Tuning a minibinder against a SufE family protein

The starting design is an 81-residue minibinder that lays its first and fourth helices against a SufE family protein from Eggerthellaceae. All structures and binding outcomes here come from computed models of the complex, with nothing measured.

Target sequence: MNPACEAQDALVADFEELDDPFFRYEYLLGLAAELPVMSEKDKKRAAKVEGCQSSVWMIVERNDDGTLSFAFESDTLIVRGVLRVMQIVFSERTPADILNCPFNLPARAGLDDLFEAQRRNGMRAIASAIFTQAERAR

Starting binder: MKEKVRKLAEDLLFLVPLMPETLKERLREAVEEFKRRVDNGEEKDPLEAFRRLIERLKEINGGKNEKFDRLLDKFEAMAEQ

Here is the predicted structure of the unmutated complex.
């Protein structure tokens, strides 16, 4: 069983219980509050993810047990919510588990209704950056 | 405060696509005018300006969507923190 996919499936189920876009938006705001605030020191060493309308910072570190830890930040609350989703799915996973779990939550959870095409492209860019780091860490 | 309410206004724009087509332009224009005034230094009290924006958005909605108004209350509360 892939724990990243189990976490993604659980989040999809949470969004699916919210059959109204306003409730899904509100759920994302709650997730945004869970994302730890990145210090200015950490932002200076973070990579900025290209292809996003909002500013997105990412730090990846390899843990002693071979899993990867992801820290994120953004200047937009809704994007922080999406980053928290990605953190729940992919942080503290092995590179193999990350690479074997495609990120398809936005389509499955109906979040595409909340975002214009440019925003959807930004979400794909963030996921691609995560997978690139997992490939490098294999 | 100015930066805080400016960022919250950006997040409010994510709500506009969820509203009826007949209201979208008015809602967008209200938020963009707030952003412009804050950016140009035209608001001496950015928090009060943000409260006025929230009230304007509720007025445009006309009580038709309770979920929208409830989210607006949350944004106002975030600004006041």

On binder helix 1, D11 hydrogen bonds to the backbone of target L77 and I78, while F14, L15 and L18 cover a hydrophobic surface that includes target F22 and Y25. Helix 4 adds F68, L71 and F75 to that cover and makes salt bridges, from K67 to target D20 and from R70 and K74 to target E26. Each trial mutates the best design so far, called the template, and is compared with it.

Trial 1 makes P17Y in helix 1, and predicted binding is improved. The proline has no lasting contact, whereas the tyrosine lies against target L114, F115 and E116. Binder L18 also gains target Y25, and M78 reaches target L77. The ring probably helps by covering more surface, and removing proline may steady the helix. Y17 joins the template.

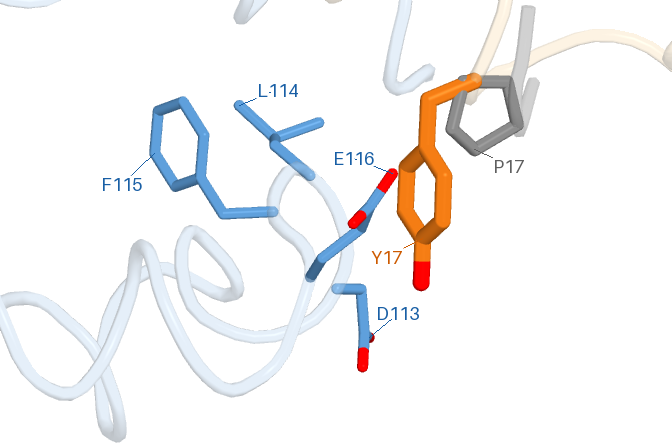
P17Y beside target D113, L114, F115 and E116, with the old side chain gray, the new one orange and target residues blue. These views use one predicted model apiece and draw its polar contacts as dashes; the description keeps to bonds found in a majority of the models.

Trial 2, L15Y in helix 1, greatly reduces predicted binding. Both side chains meet target F22 and Y25, but with tyrosine, binder F75 loses target Y25. The larger, more polar ring may disturb packing that suits leucine, so L15 stays.

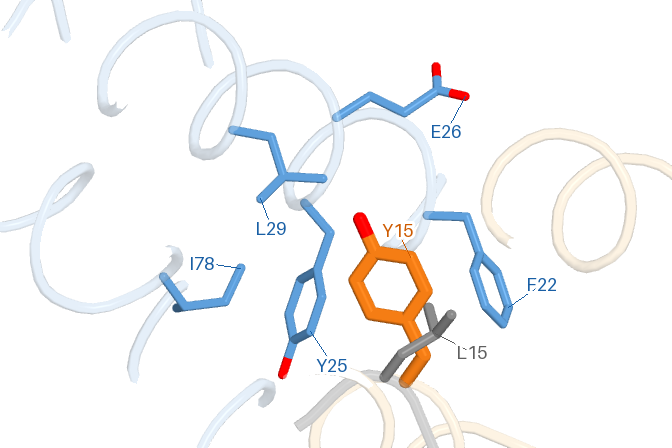
L15Y with target F22, Y25, E26, L29 and I78.

With M78I in helix 4, trial 3 improves predicted binding. Either residue touches target L77, and the stiffer, branched isoleucine may simply fit it better. Elsewhere, binder K7 picks up target D75 and F14 loses target T76. The template now carries P17Y and M78I.

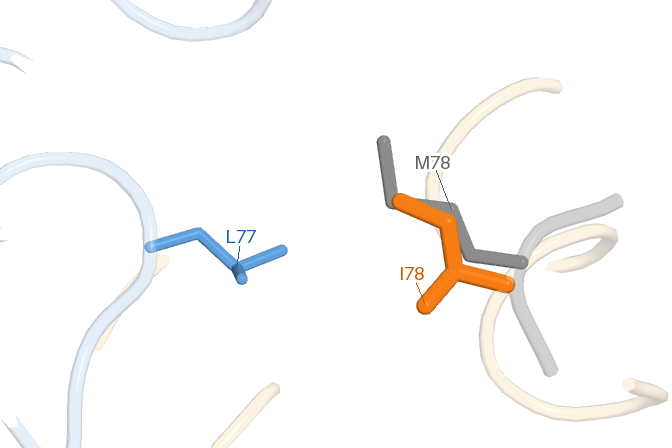
M78I next to target L77.

Trial 4 puts E21P in the loop after helix 1, and predicted binding is essentially unchanged. Neither residue engages the target, and any stiffening of the loop brings no evident benefit. The mutation is not kept.

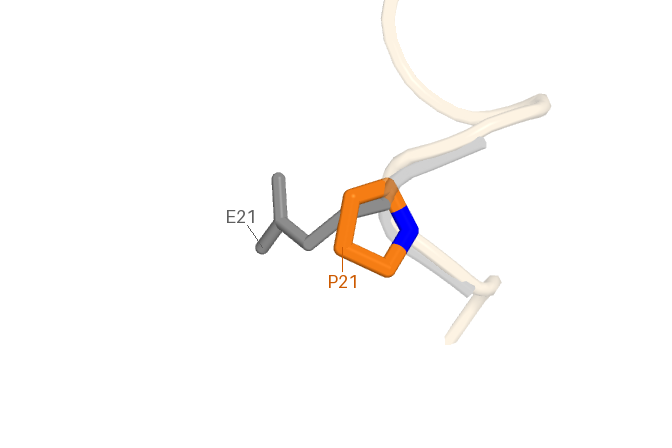
E21P, with no target residue near enough to draw.

T22E, in the same binder loop, leaves predicted binding about the same in trial 5. Threonine has no stable target partner, and the new negative charge finds none either. The template keeps its threonine.

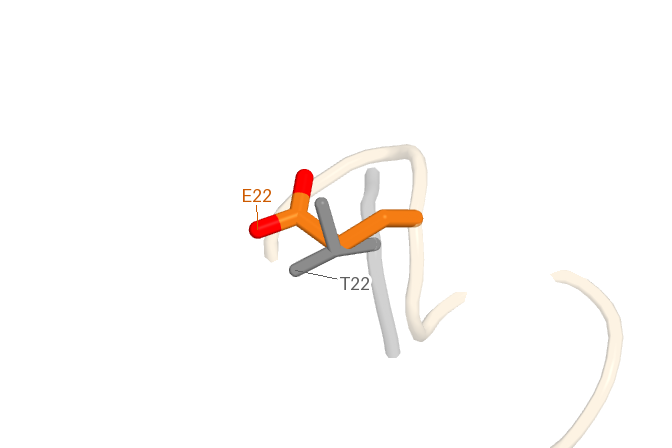
T22E, with no target residue in drawing range.

Trial 6 tries N65L in the loop before helix 4, and predicted binding is reduced. Leucine touches target F22 as asparagine does, and binder F14 regains target T76, so the contacts do not explain the drop. Asparagine may better suit the loop's shape, and it stays.

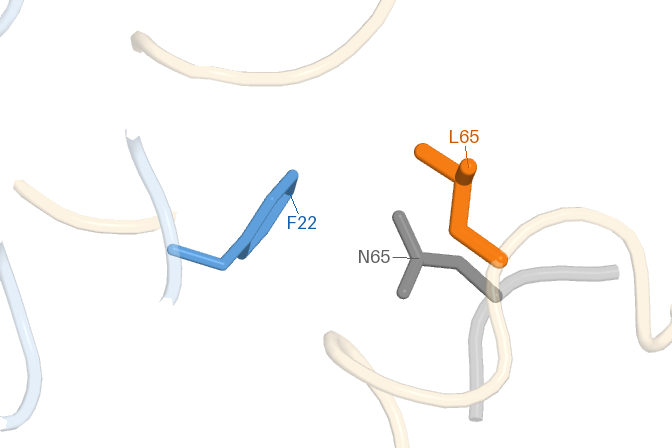
N65L beside target F22.

In trial 7, D11I in helix 1 sharply reduces predicted binding. The aspartate rests against target T76 and L77, bonds to the backbone of target L77 and I78, and uses its own backbone to bond to target Y25. The variant cannot be placed reliably on the target, plausibly because an isoleucine side chain makes no hydrogen bonds. D11 is retained.

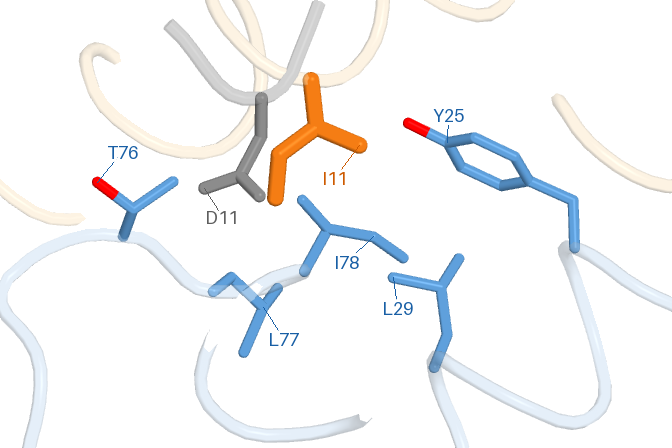
D11I with target Y25, L29, T76, L77 and I78.

Trial 8 is Y17L, and predicted binding falls steeply. Leucine keeps target F115 and E116 but misses L114. Binder R70 also loses its salt bridge to target E26, though F14 regains target T76. Hydrophobicity alone seems a poor substitute for the broad ring, and tyrosine stays.

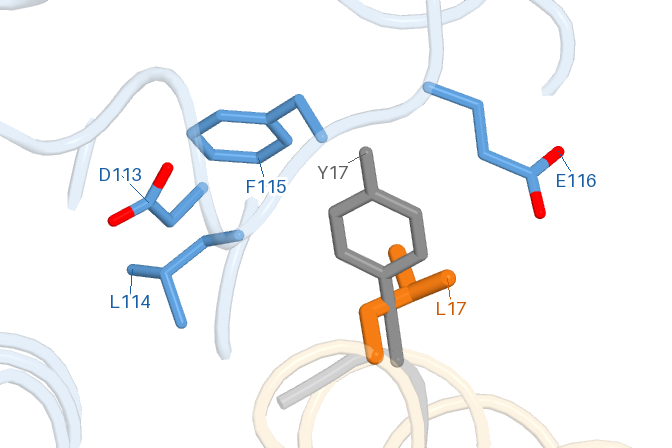
Y17L against target D113, L114, F115 and E116.

Trial 9 combines D11L with F68V in helix 4, and predicted binding is greatly reduced. The pair removes the hydrogen-bonding carboxylate and shrinks a residue that leans on target F22. No dependable bound arrangement emerges, and this trial alone cannot divide the blame. Both mutations are dropped.

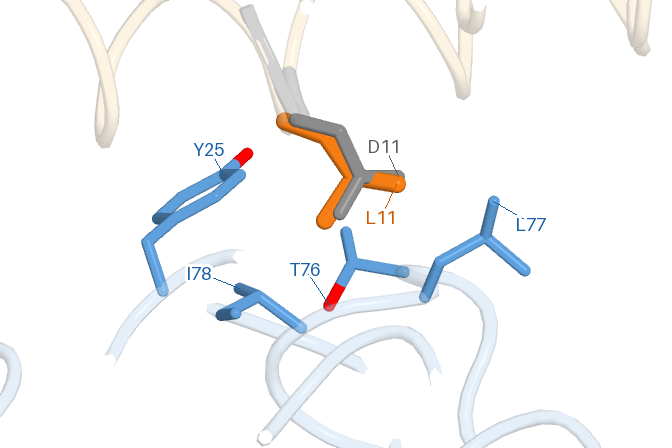
D11L, with the variant laid onto the earlier design's pose, near target Y25, T76, L77 and I78.

L8V in helix 1 reduces predicted binding in trial 10. Leucine only grazes target L77, and the shorter valine holds no contact. Binder K74 also loses its packing and salt bridge with target E26, while F14 regains target T76, which hints at a shift in how the helices sit. L8 remains.

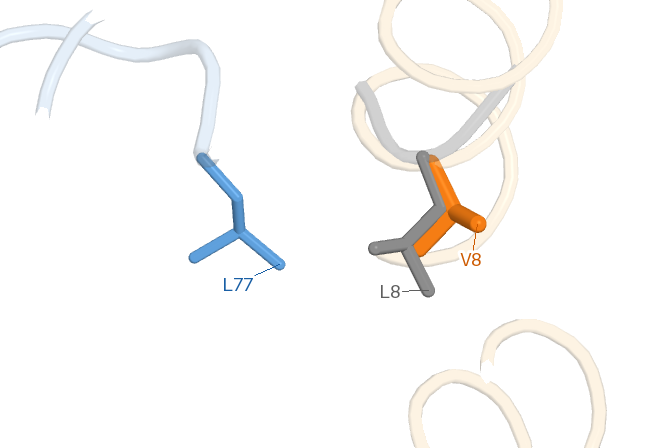
L8V near target L77.

Trial 11 makes Y17K, and predicted binding is much reduced. Lysine forms a salt bridge with target E116 but gives up target L114 and F115. The charge pair apparently cannot repay the lost nonpolar packing, so the template keeps Y17.

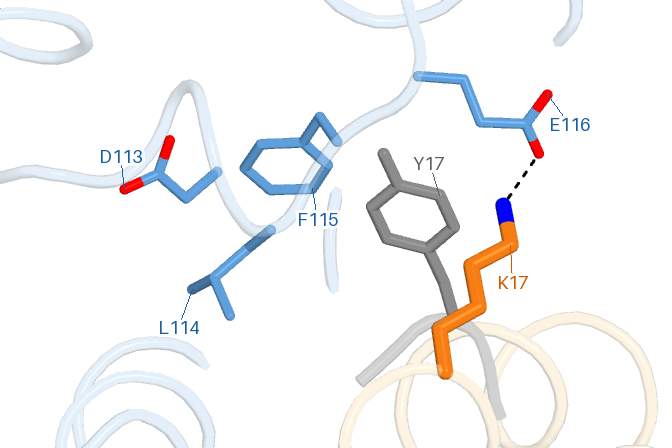
Y17K with target D113, L114, F115 and E116.

Trial 12 pairs D11Y with Y17F, and predicted binding is greatly reduced. The variant's placement is too uncertain to read contacts from. Putting a bulky ring where aspartate meets the target backbone looks more disruptive than removing the Y17 hydroxyl, but neither mutation is tested alone. Neither is kept.

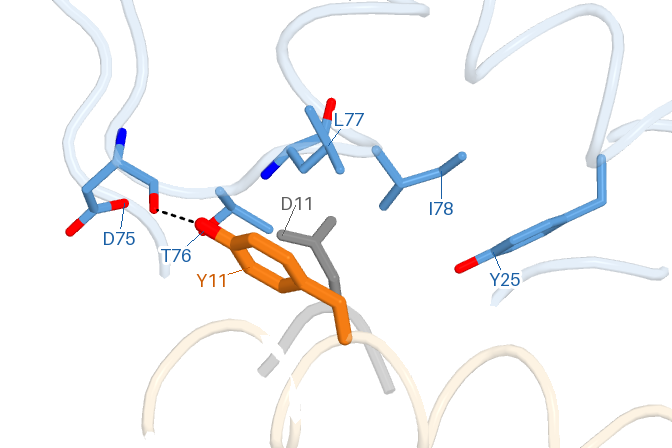
D11Y among target Y25, D75, T76, L77 and I78.

With L8F, trial 13 leaves predicted binding roughly unchanged. Phenylalanine turns a glancing touch on target L77 into real packing, binder E10 gains a salt bridge to target R119, and F14 regains target T76. Extra contacts do not guarantee a better prediction, and the template stays as it is.

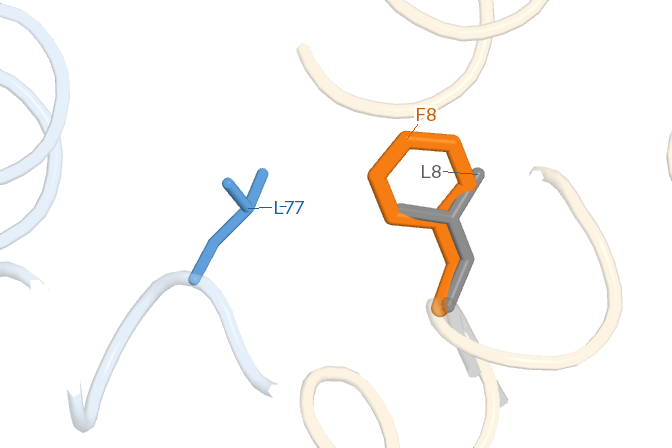
L8F beside target L77.

Trial 14 makes D11V and F14S together in helix 1, strongly reducing predicted binding. Along with the carboxylate goes a ring that spans target Y25, I78, F115 and R119, and the model finds no convincing way to seat the binder. The separate cost of F14S is unknown, and both mutations are discarded.

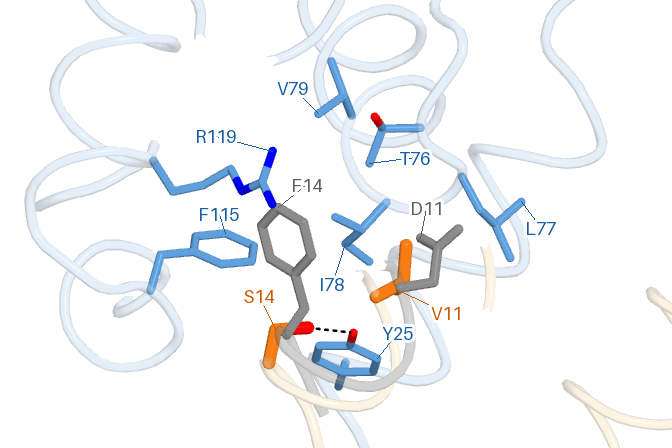
D11V and F14S with target Y25, T76, L77, I78, V79, F115 and R119.

In trial 15, E10N and L15M in helix 1 greatly reduce predicted binding. Asparagine loses the glutamate's faint contact with target T76 and R119. Methionine keeps target Y25 but loses F22, and binder L71 and F75 both come away from target Y25. This suggests disturbed central packing, as with L15Y, although E10N may contribute. The pair is set aside.

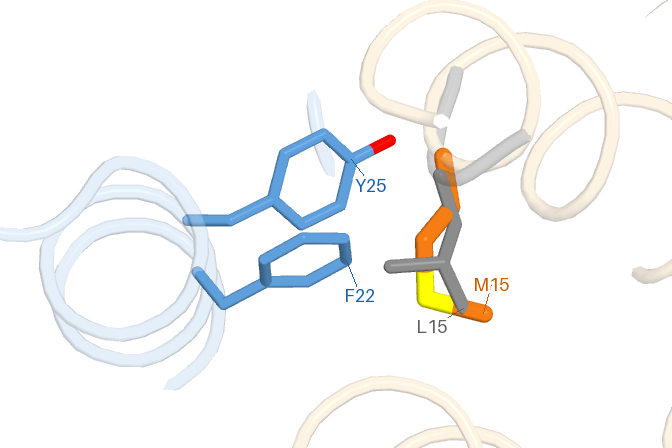
L15M against target F22 and Y25.

Trial 16 tests D11L alone, and predicted binding is again greatly reduced. Leucine resembles aspartate in shape but cannot make its side-chain hydrogen bonds, and no trustworthy complex results. This mutation is therefore enough for a large loss without the F68V of trial 9. D11 stays.

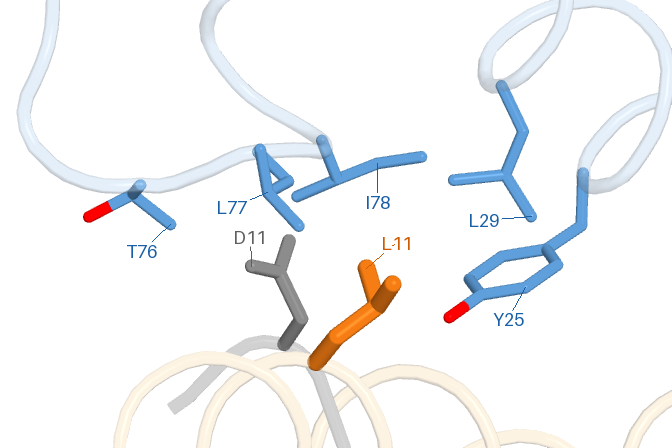
D11L with target Y25, L29, T76, L77 and I78.

K67R in helix 4 reduces predicted binding in trial 17. Arginine preserves the salt bridge to target D20 and the packing against target D20, F22 and F23, while binder F14 regains target T76. Nothing in these contacts accounts for the loss. Lysine is retained.

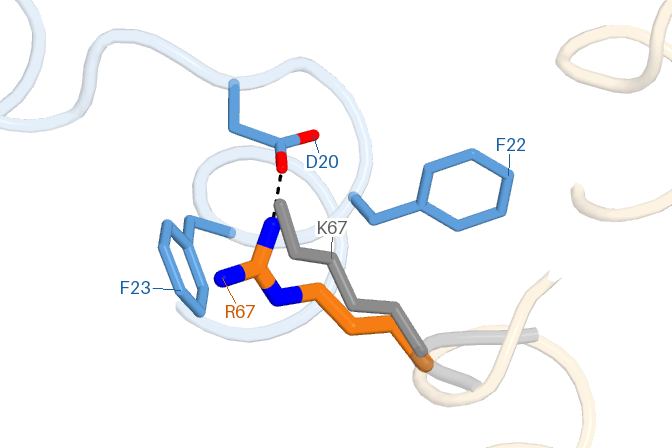
K67R beside target D20, F22 and F23.

Trial 18 is D11T, and predicted binding is far lower. Threonine keeps the hydrogen bonds to target Y25 and the L77 backbone, but loses the one to the I78 backbone, and its packing shifts from target T76 to I78. Binder F14 regains target T76. A hydroxyl seems unable to bridge neighbouring backbone groups as a carboxylate can, so aspartate remains.

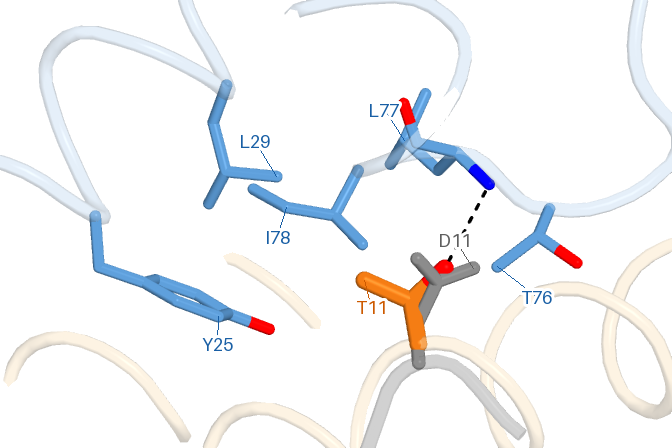
D11T with target Y25, L29, T76, L77 and I78.

Trial 19 combines K7H in helix 1 with F75L in helix 4, and predicted binding is improved. Histidine touches target D75 as lysine does, while leucine keeps target L29 and releases Y25. Binder E10 gains a salt bridge to target R119, F14 adds target T76 and V79, and K74 stops packing against target E26 but keeps that salt bridge. The smaller leucine may let helix 1 settle closer, though neither mutation can be credited alone. Both are kept.

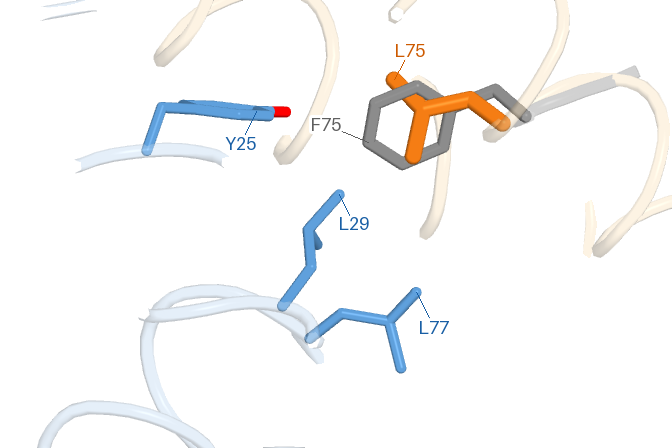
F75L near target Y25, L29 and L77.

The best design overall carries K7H, P17Y, F75L and M78I. Its predicted binding is greatly improved over the start, and its interface is modelled with confidence.

Final binder: MKEKVRHLAEDLLFLVYLMPETLKERLREAVEEFKRRVDNGEEKDPLEAFRRLIERLKEINGGKNEKFDRLLDKLEAIAEQ

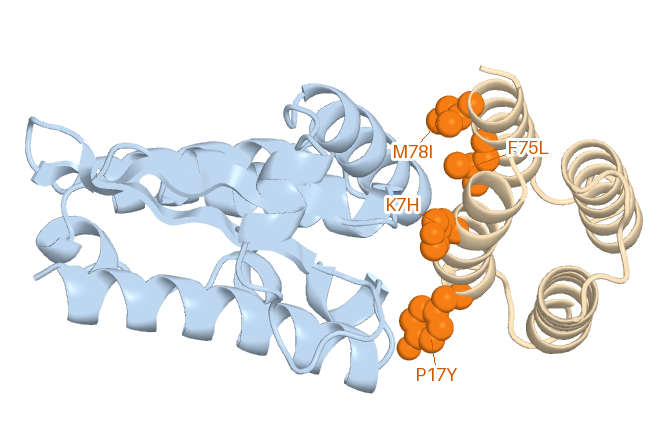
The whole final complex, with the target pale blue, the binder pale orange and side chains that differ from the start as orange spheres.

For this target, the predictions most consistently favor aspartate at binder position 11, bonded to the backbone of target L77 and I78. Hydrophobic replacements and even threonine fare much worse. They also favor leucine at 15, against target F22 and Y25, and tyrosine at 17, across target L114, F115 and E116. Binder F14, L18, F68 and L71 complete the modelled hydrophobic centre, though their individual contributions are untested.

Around that centre, the predictions favor isoleucine at 78 against target L77, histidine at 7 together with leucine at 75, and lysine over arginine at 67 facing target D20. The best model also pairs binder R70 and K74 with target E26, and binder E10 with target R119. The swaps tried at binder loop positions 21 and 22 make little difference. The changes to avoid are losing the carboxylate at 11, crowding 15 with tyrosine, trading the ring at 17 for leucine or lysine, shortening 8 to valine, and putting leucine at 65.